# Side-chain changes in a nanobody designed against a PIN domain-containing protein

The target was a PIN domain-containing protein from a Verrucomicrobiales bacterium.

Target sequence: MKTAIDSSVLWCLIKRQPGFESWQQVLWRAGQDGELVVCPIVFAEISPAFTSANHTLQNLLKIGVRYEQLEPTSAYLAGEIHTAYRQAGGPRTNILPDFLIAAHARRQADRLAAVDRGYLRHFFPDLPVLAP

Starting nanobody, numbered sequentially along the chain: QVQLQESGGGLVQAGGSLRLSCAAAGRTDSLYTMGWFRQAPGKEREFVGTMFLDYGGTYYADSVKGRFIISRDNAKNTVYLQMNSLKPEDTAVYYCAASDSLLGSRSGLKYWGQGTQVTVSS

Here is the predicted structure of the unmutated complex.
Amino acid sequence: MKTAIDSSVLWCLIKRQPGFESWQQVLWRAGQDGELVVCPIVFAEISPAFTSANHTLQNLLKIGVRYEQLEPTSAYLAGEIHTAYRQAGGPRTNILPDFLIAAHARRQADRLAAVDRGYLRHFFPDLPVLAP
Amino acid sequence: QVQLQESGGGLVQAGGSLRLSCAAAGRTDSLYTMGWFRQAPGKEREFVGTMFLDYGGTYYADSVKGRFIISRDNAKNTVYLQMNSLKPEDTAVYYCAASDSLLGSRSGLKYWGQGTQVTVSS
Repeated sequence: MKTAIDSSVLWCLIKRQPGFESWQQVLWRAGQDGELVVCPIVFAEISPAFTSANHTLQNLLKIGVRYEQLEPTSAYLAGEIHTAYRQAGGPRTNILPDFLIAAHARRQADRLAAVDRGYLRHFFPDLPVLAP
Repeated sequence: QVQLQESGGGLVQAGGSLRLSCAAAGRTDSLYTMGWFRQAPGKEREFVGTMFLDYGGTYYADSVKGRFIISRDNAKNTVYLQMNSLKPEDTAVYYCAASDSLLGSRSGLKYWGQGTQVTVSS
């Protein structure tokens, strides 16, 4: 089973924010069952914690997380969902990165480890979400 | 590298208790977890429980939660599995495992003991 990881979960682990223990436990078990991956958008969002692309990649690998490229079909899905969001009256906010992360998980993984937010339930109802 | 040595396996009556030990040697300061897996004959190896060594938290499989307790002795680099209220279904070879990866191991990054047999008679 393949688990994609959202940026907020990685930040919780990196900064040892409240609740990081529960995330570590859940993801440790997920790593026993299969791969842990991040898409390019998550990679970019955590890059401020590191000094270079190689430094970021090596630290992810050290904690058991693999970098995975975004496929065109995943990117297209994010665009379709974003169009539907705007047509339904969604505000002009910077939400496309969230849709790219969720679309990557929906097309290229089996689930997304993320803090449950309303957009996942509304726009990606078929995407399993892993949480403590 | 890290070497793991299990001890404490044996035969016990259903409802009884048993304590397993796992002693770690070598580069033990690189470890993030030490824990336990088990394998019954003809079945896949299954997770039992683990301790996160940096803060002492524990995590258990549902089948053993409330009955099994993981503890440690930092001075001896030893982790224990206290198994209470044992059932015939707990019969298995119990393996100590350790990881130097924060979020679980990839193949070849985990350290394993040779296993100790636990047999629970009805």

All structures were predicted, and each effect came from comparing modelled interfaces, not from measurement.

Variant 1. Asp54Ile+Tyr55Val+Arg106Phe altered the starting binder, in which CDR2 Asp54 formed a salt bridge with target Arg16 and Tyr55 lay against target Phe20 and Glu21. CDR3 Arg106 had no consistent partner. The variant ranked worse and could not be placed reliably on the target. Removing both a charge pair and an aromatic surface may have loosened CDR2.

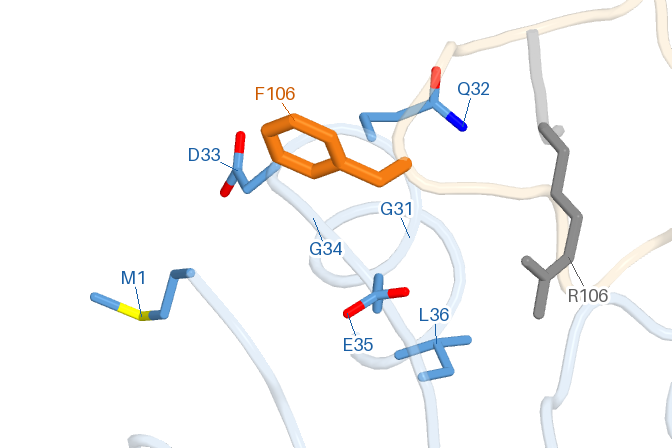
Arg106Phe on the earlier pose near target Gly31 to Leu36, with the old side chain gray, the new one orange and target residues blue. Each close-up shows one of several predicted models, with close polar atoms joined by dashes; the text goes by what most predictions agree on, which may be fewer bonds.

Variant 2. Phe52Met+Asp54Pro+Tyr59Gly replaced the same aspartate and two CDR2 aromatics. Phe52 had covered target Gln24, Gln25 and Trp28, while Tyr59 had met target Gln25 and hydrogen-bonded to Arg29. The combination was computed to be unfavorable, and its binding mode was uncertain. Lost ring contacts, the missing charge or proline's backbone constraint could each have contributed.

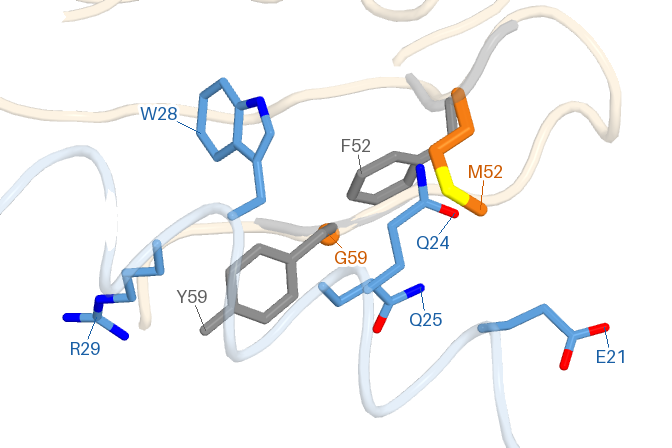
Phe52Met and Tyr59Gly on the earlier pose, beside target Gln24, Gln25, Trp28 and Arg29.

Variant 3. Phe52Lys+Ser105Thr+Arg106Asp changed the ring over target Trp28, a CDR3 serine that grazed target Gln32 and Gly31, and the unpaired arginine. This was a poorer predicted binder, with no dependable placement. A charged, flexible lysine was plausibly ill suited to covering the tryptophan.

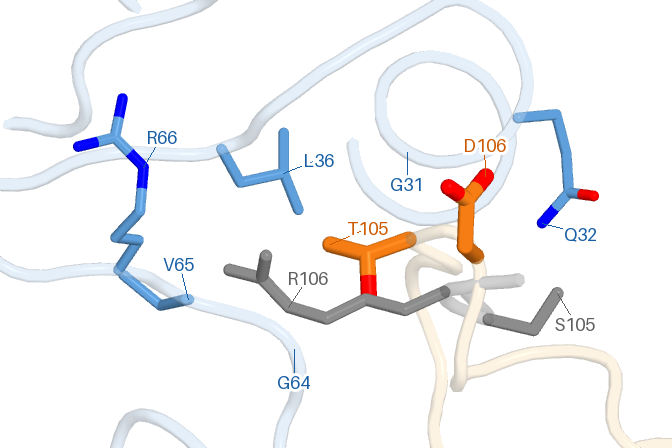
Arg106Asp and Ser105Thr on the earlier pose, near target Gly31, Gln32 and Gly64 to Arg66.

Variant 4. Lys110Arg exchanged a CDR3 residue with no regular target contact. Predicted binding was essentially unchanged. Arg110 also stayed clear of the target, as suited a neutral swap, although binder Ser99 now touched target Trp28. The starting design remained the parent sequence.

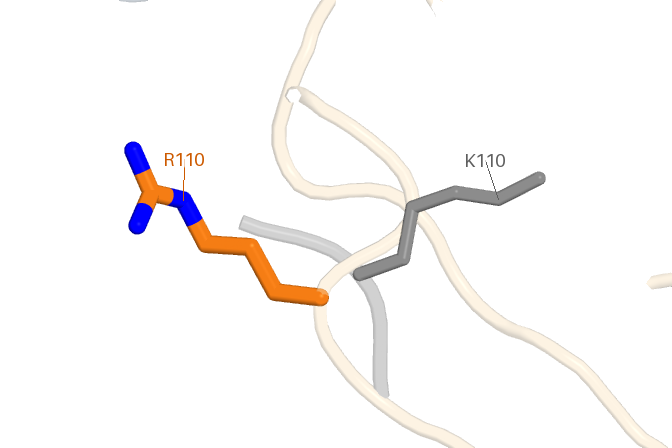
Lys110Arg, with the old binder laid onto the new pose and no target residue close enough to draw.

Variant 5. Phe52Tyr+Tyr59Leu+Leu103Phe changed the two CDR2 aromatics around target Gln25, together with CDR3 Leu103. That leucine had sat among target Leu13, Gln24, Leu27, Leu36 and Ile63, sharing a main-chain hydrogen bond with Ile63. The changes were predicted to diminish binding, and the complex was poorly defined. Phenylalanine may have crowded this largely aliphatic pocket.

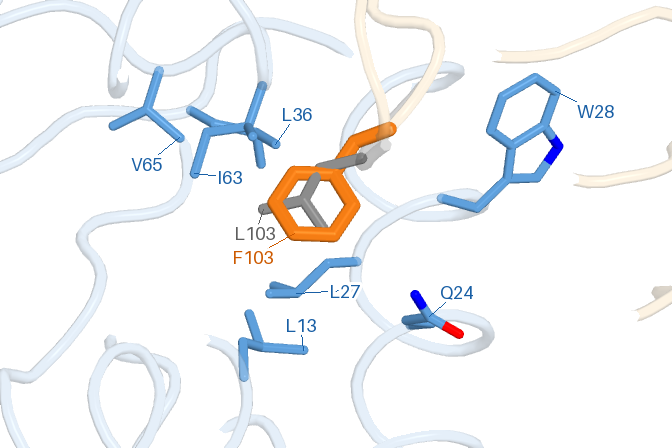
Leu103Phe among target Leu13, Leu27, Leu36 and Ile63.

Variant 6. Thr50Val+Leu103Val+Ser105Leu altered CDR2 Thr50, which rested against target Trp28, along with the pocket leucine and the serine near target Gln32. The variant was predicted to bind more weakly, and no trustworthy arrangement emerged. Valine might have underfilled the pocket, but the other changes offered competing explanations.

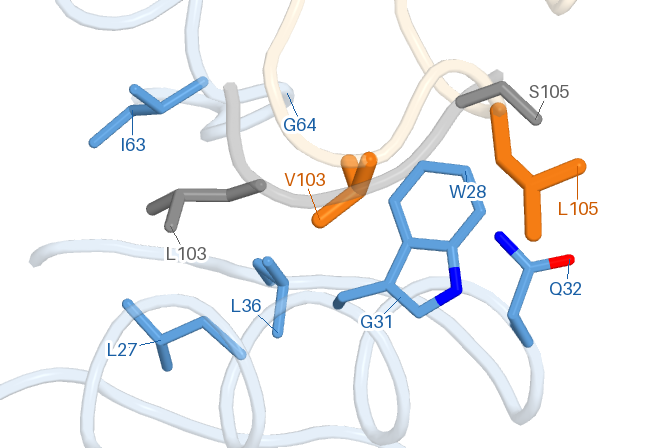
Leu103Val and Ser105Leu near target Leu27, Gln32, Leu36 and Ile63.

Variant 7. Thr50Ile+Tyr55Phe+Leu103Ile enlarged the threonine against target Trp28, removed the hydroxyl from the ring beside target Phe20 and Glu21, and replaced the pocket leucine with its isomer. It ranked worse, with an unresolved binding mode. Isoleucine branches closer to the backbone than leucine, so shape may have mattered at position 103 as well as hydrophobicity.

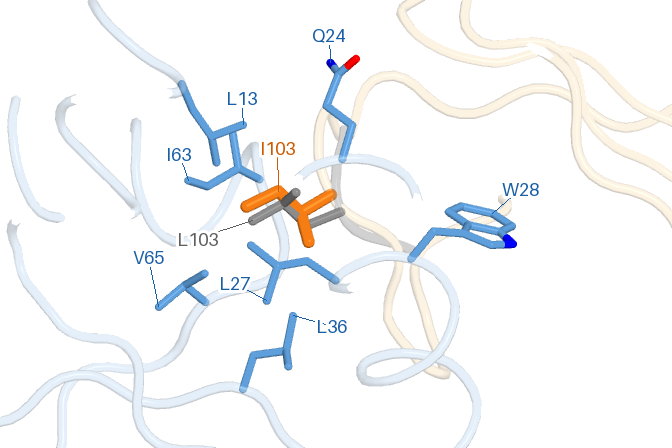
Leu103Ile with target Leu13, Leu27, Leu36 and Ile63.

Variant 8. Leu102Ile+Leu103Phe+Gly104Leu rewrote consecutive CDR3 residues, including the pocket leucine. Leu102 had contacted target Gln24 and Ile63, its backbone hydrogen-bonding to Gln24, and Gly104 had brushed target Trp28 and Gln32. The result was a poorer predicted binder whose position was uncertain. Added bulk and the loss of glycine's flexibility may have distorted the loop. None of the changes up to this point was retained.

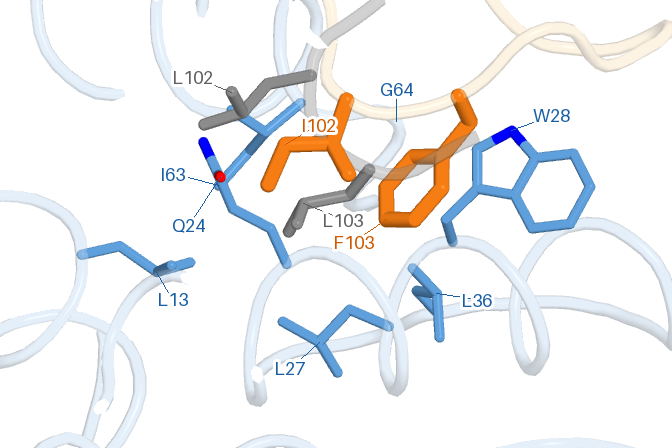
Leu103Phe and Leu102Ile near target Leu13, Gln24, Leu27 and Ile63.

Variant 9. Thr33Ser+Gly57Ser+Ser101Thr made a small change in each CDR. Thr33 had touched target Trp28, Gly57 had lacked a stable partner, and Ser101 had hydrogen-bonded to the backbone of target Ile63. The set was predicted to boost binding greatly and became the parent sequence.

Ser33 still met target Trp28, Ser57 made no lasting contact, and Thr101 lay against target Lys62 and Gly64 in place of the earlier hydrogen bond. Binder Ser99 reached target Trp28, and binder Leu102 gained target Leu13 and Phe20. CDR3 seemed to have seated more fully, though no single change could be credited.

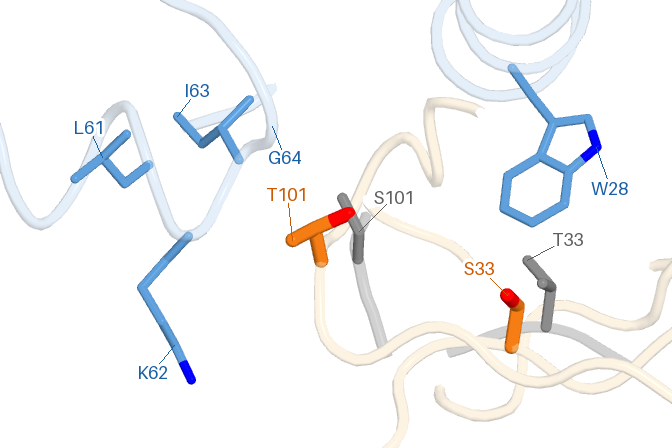
Ser101Thr and Thr33Ser with target Trp28 and Leu61 to Gly64.

Variant 10. Asp54Glu lengthened the acidic side chain paired with target Arg16. The change was computed to be favorable and was carried forward. Glu54 kept the salt bridge and also lay along the arginine. The extra methylene probably allowed closer side-chain contact without giving up the charge pair.

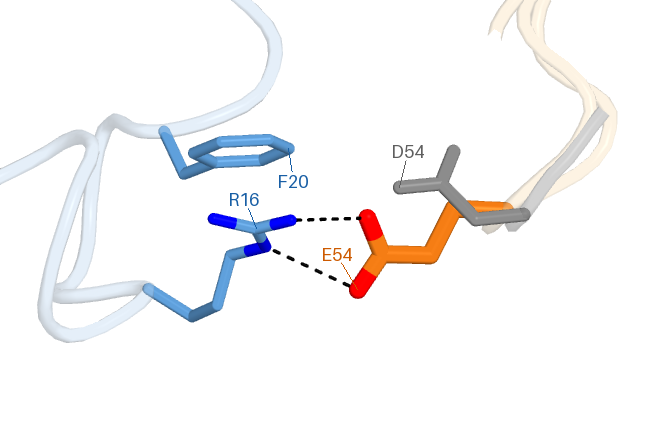
Asp54Glu beside target Arg16 and Phe20.

Variant 11. Glu54Asp+Asp100Ser+Thr101Ala shortened the partner of target Arg16 again and changed two CDR3 residues. Asp100 had only skimmed target Lys62, whereas Thr101 had contacted Lys62 and Gly64. The variant ranked much worse and lacked a reliable placement. It undid the preceding gain, and alanine probably offered the target loop too little surface.

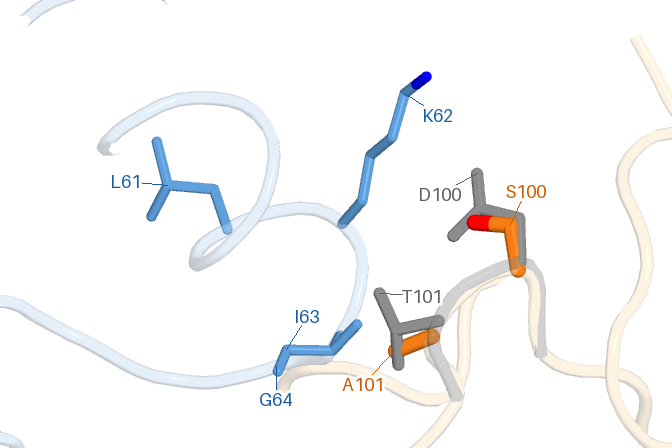
Thr101Ala and Asp100Ser near target Leu61 to Gly64.

Variant 12. Asp100Thr+Ser107Gly+Lys110Arg changed peripheral CDR3 residues, of which only Asp100 had touched the target, lightly, at Lys62. This variant was predicted to bind more tightly and became the parent sequence.

Thr100 remained marginal, and Gly107 and Arg110 made no consistent contact, but binder Arg106 gained target Val65 and Arg66. The benefit was probably indirect, perhaps through glycine letting the loop turn differently. Lys110Arg had been neutral alone, which pointed tentatively to the other changes.

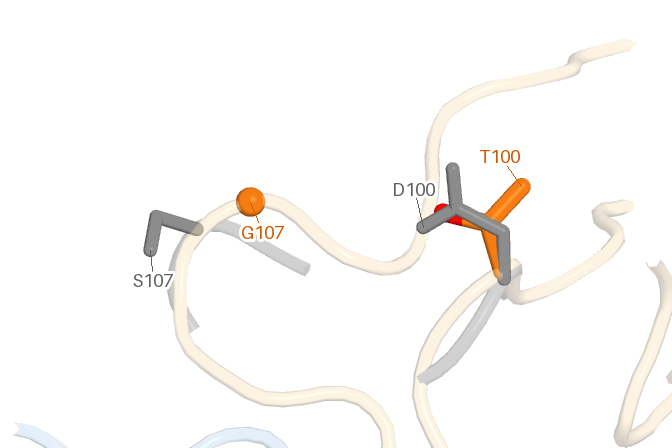
Asp100Thr and Ser107Gly, with no target residue close enough to draw.

Variant 13. Tyr59Asp+Thr101Trp+Arg106Tyr replaced three interface residues. In the parent sequence, Tyr59 covered target Gln25, Trp28 and Arg29, Thr101 met target Lys62 and Gly64, and Arg106 lay along target Leu61 and Gly64 to Arg66. The set was computed to be strongly unfavorable, leaving the binding mode undetermined. Aspartate removed a broad ring surface, and tryptophan may have been too large beside the target backbone.

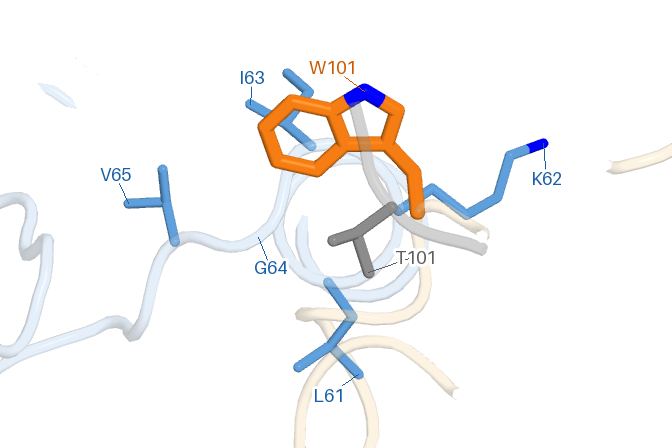
Thr101Trp on the earlier pose, beside target Leu61 to Val65.

Variant 14. Ser33Ala+Glu54Asn+Leu102Phe changed the serine on target Trp28, the acid paired with target Arg16, and a CDR3 leucine. Leu102 had contacted target Leu13, Phe20 and Ile63, with backbone hydrogen bonds to Gln24 and Lys62. The variant was a far poorer predicted binder.

Ala33 kept its contact, but neutral Asn54 lost target Arg16. Phe102 lay against target Gln24 and Ile63, with main-chain bonds to Lys62 and Ile63, and no longer reached Leu13 or Phe20. A hydrogen bond from binder Ser57 to target Glu21, present in the parent sequence, also disappeared. The lost salt bridge and poorer hydrophobic fit probably both contributed.

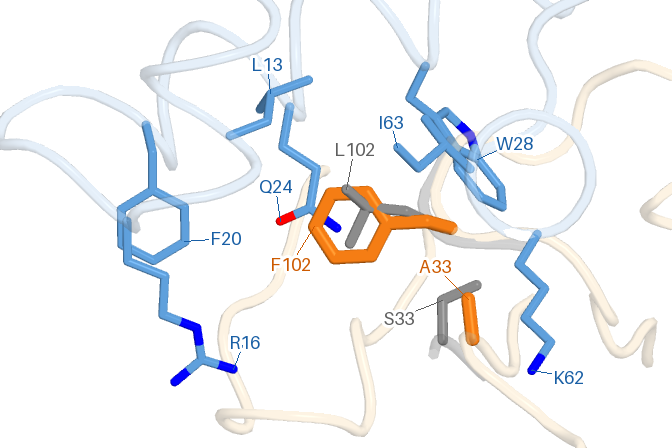
Leu102Phe and Ser33Ala with target Leu13, Phe20, Gln24, Trp28 and Ile63.

Variant 15. Thr50Asn+Tyr59Ser+Leu103Tyr altered two residues bordering target Trp28 and the leucine enclosed by target Gln24, Leu27, Leu36 and Ile63. It ranked far worse and could not be positioned with confidence. A bulky, hydroxyl-bearing ring probably suited the pocket poorly, while serine left less surface against the target helix.

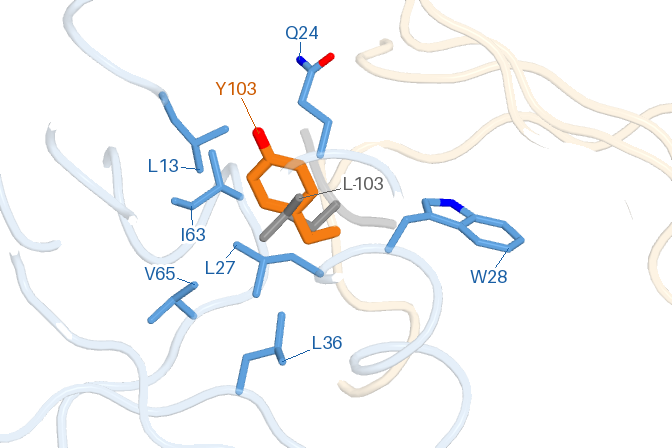
Leu103Tyr among target Gln24, Leu27, Leu36 and Ile63.

Variant 16. Glu54Asp+Tyr55Asn+Leu102Trp changed the partner of target Arg16, the ring against target Phe20 and Glu21, and the leucine touching target Leu13, Phe20 and Ile63. The variant was predicted to bind much more weakly.

Asp54 retained the salt bridge, and Asn55 traded the ring's contacts for a hydrogen bond to target Gln24. Trp102 touched target Leu13, Gln24 and Ile63, but not Phe20. Binder Ser57 lost its bond to target Glu21, and binder Arg106 lost target Gly64 and Val65. Uncovering target Phe20 and disturbing CDR3 plausibly outweighed the new hydrogen bond.

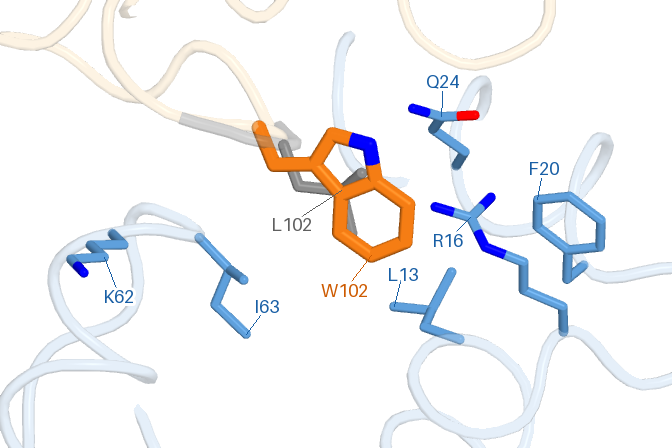
Leu102Trp with target Leu13, Phe20, Gln24 and Ile63.

Variant 12 was the best overall, ranking far better than the starting design, with a confidently predicted interface. It carried Thr33Ser+Asp54Glu+Gly57Ser+Asp100Thr+Ser101Thr+Ser107Gly+Lys110Arg.

Final sequence: QVQLQESGGGLVQAGGSLRLSCAAAGRTDSLYSMGWFRQAPGKEREFVGTMFLEYGSTYYADSVKGRFIISRDNAKNTVYLQMNSLKPEDTAVYYCAASTTLLGSRGGLRYWGQGTQVTVSS

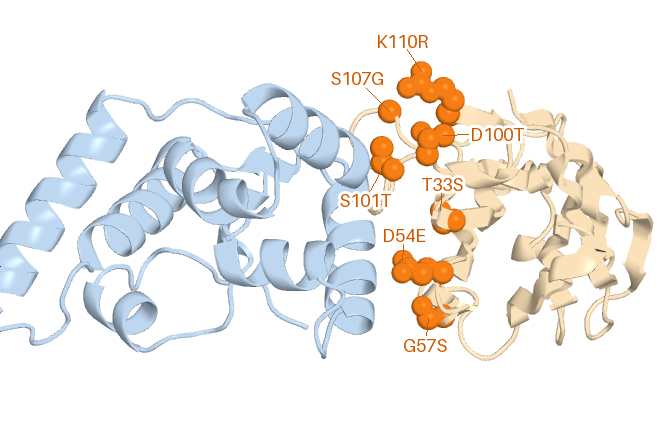
The final complex, with the target pale blue, the binder pale orange and side chains differing from the start as orange spheres.

The predictions favored leucines at binder positions 102 and 103, covering target Leu13, Phe20, Leu27, Leu36 and Ile63 while their backbones bonded to target Gln24, Lys62 and Ile63. Binder Thr101, Ser105 and Arg106 extended the interface along target Leu61 to Arg66. Target Trp28 was surrounded by small side chains at binder positions 33, 50 and 99, aromatics at 47, 52 and 59, and Leu109. Glutamate at 54 was preferred for target Arg16, with Tyr55 against target Phe20 and Glu21, and Ser57 bonding to Glu21.

The predictions argued against aromatic or beta-branched replacements for the two leucines, an uncharged residue at 54, and removal of the CDR2 rings. These cautions rested on combined changes, since only Asp54Glu and Lys110Arg were examined alone. The computed gains came from modest substitutions around an intact hydrophobic core.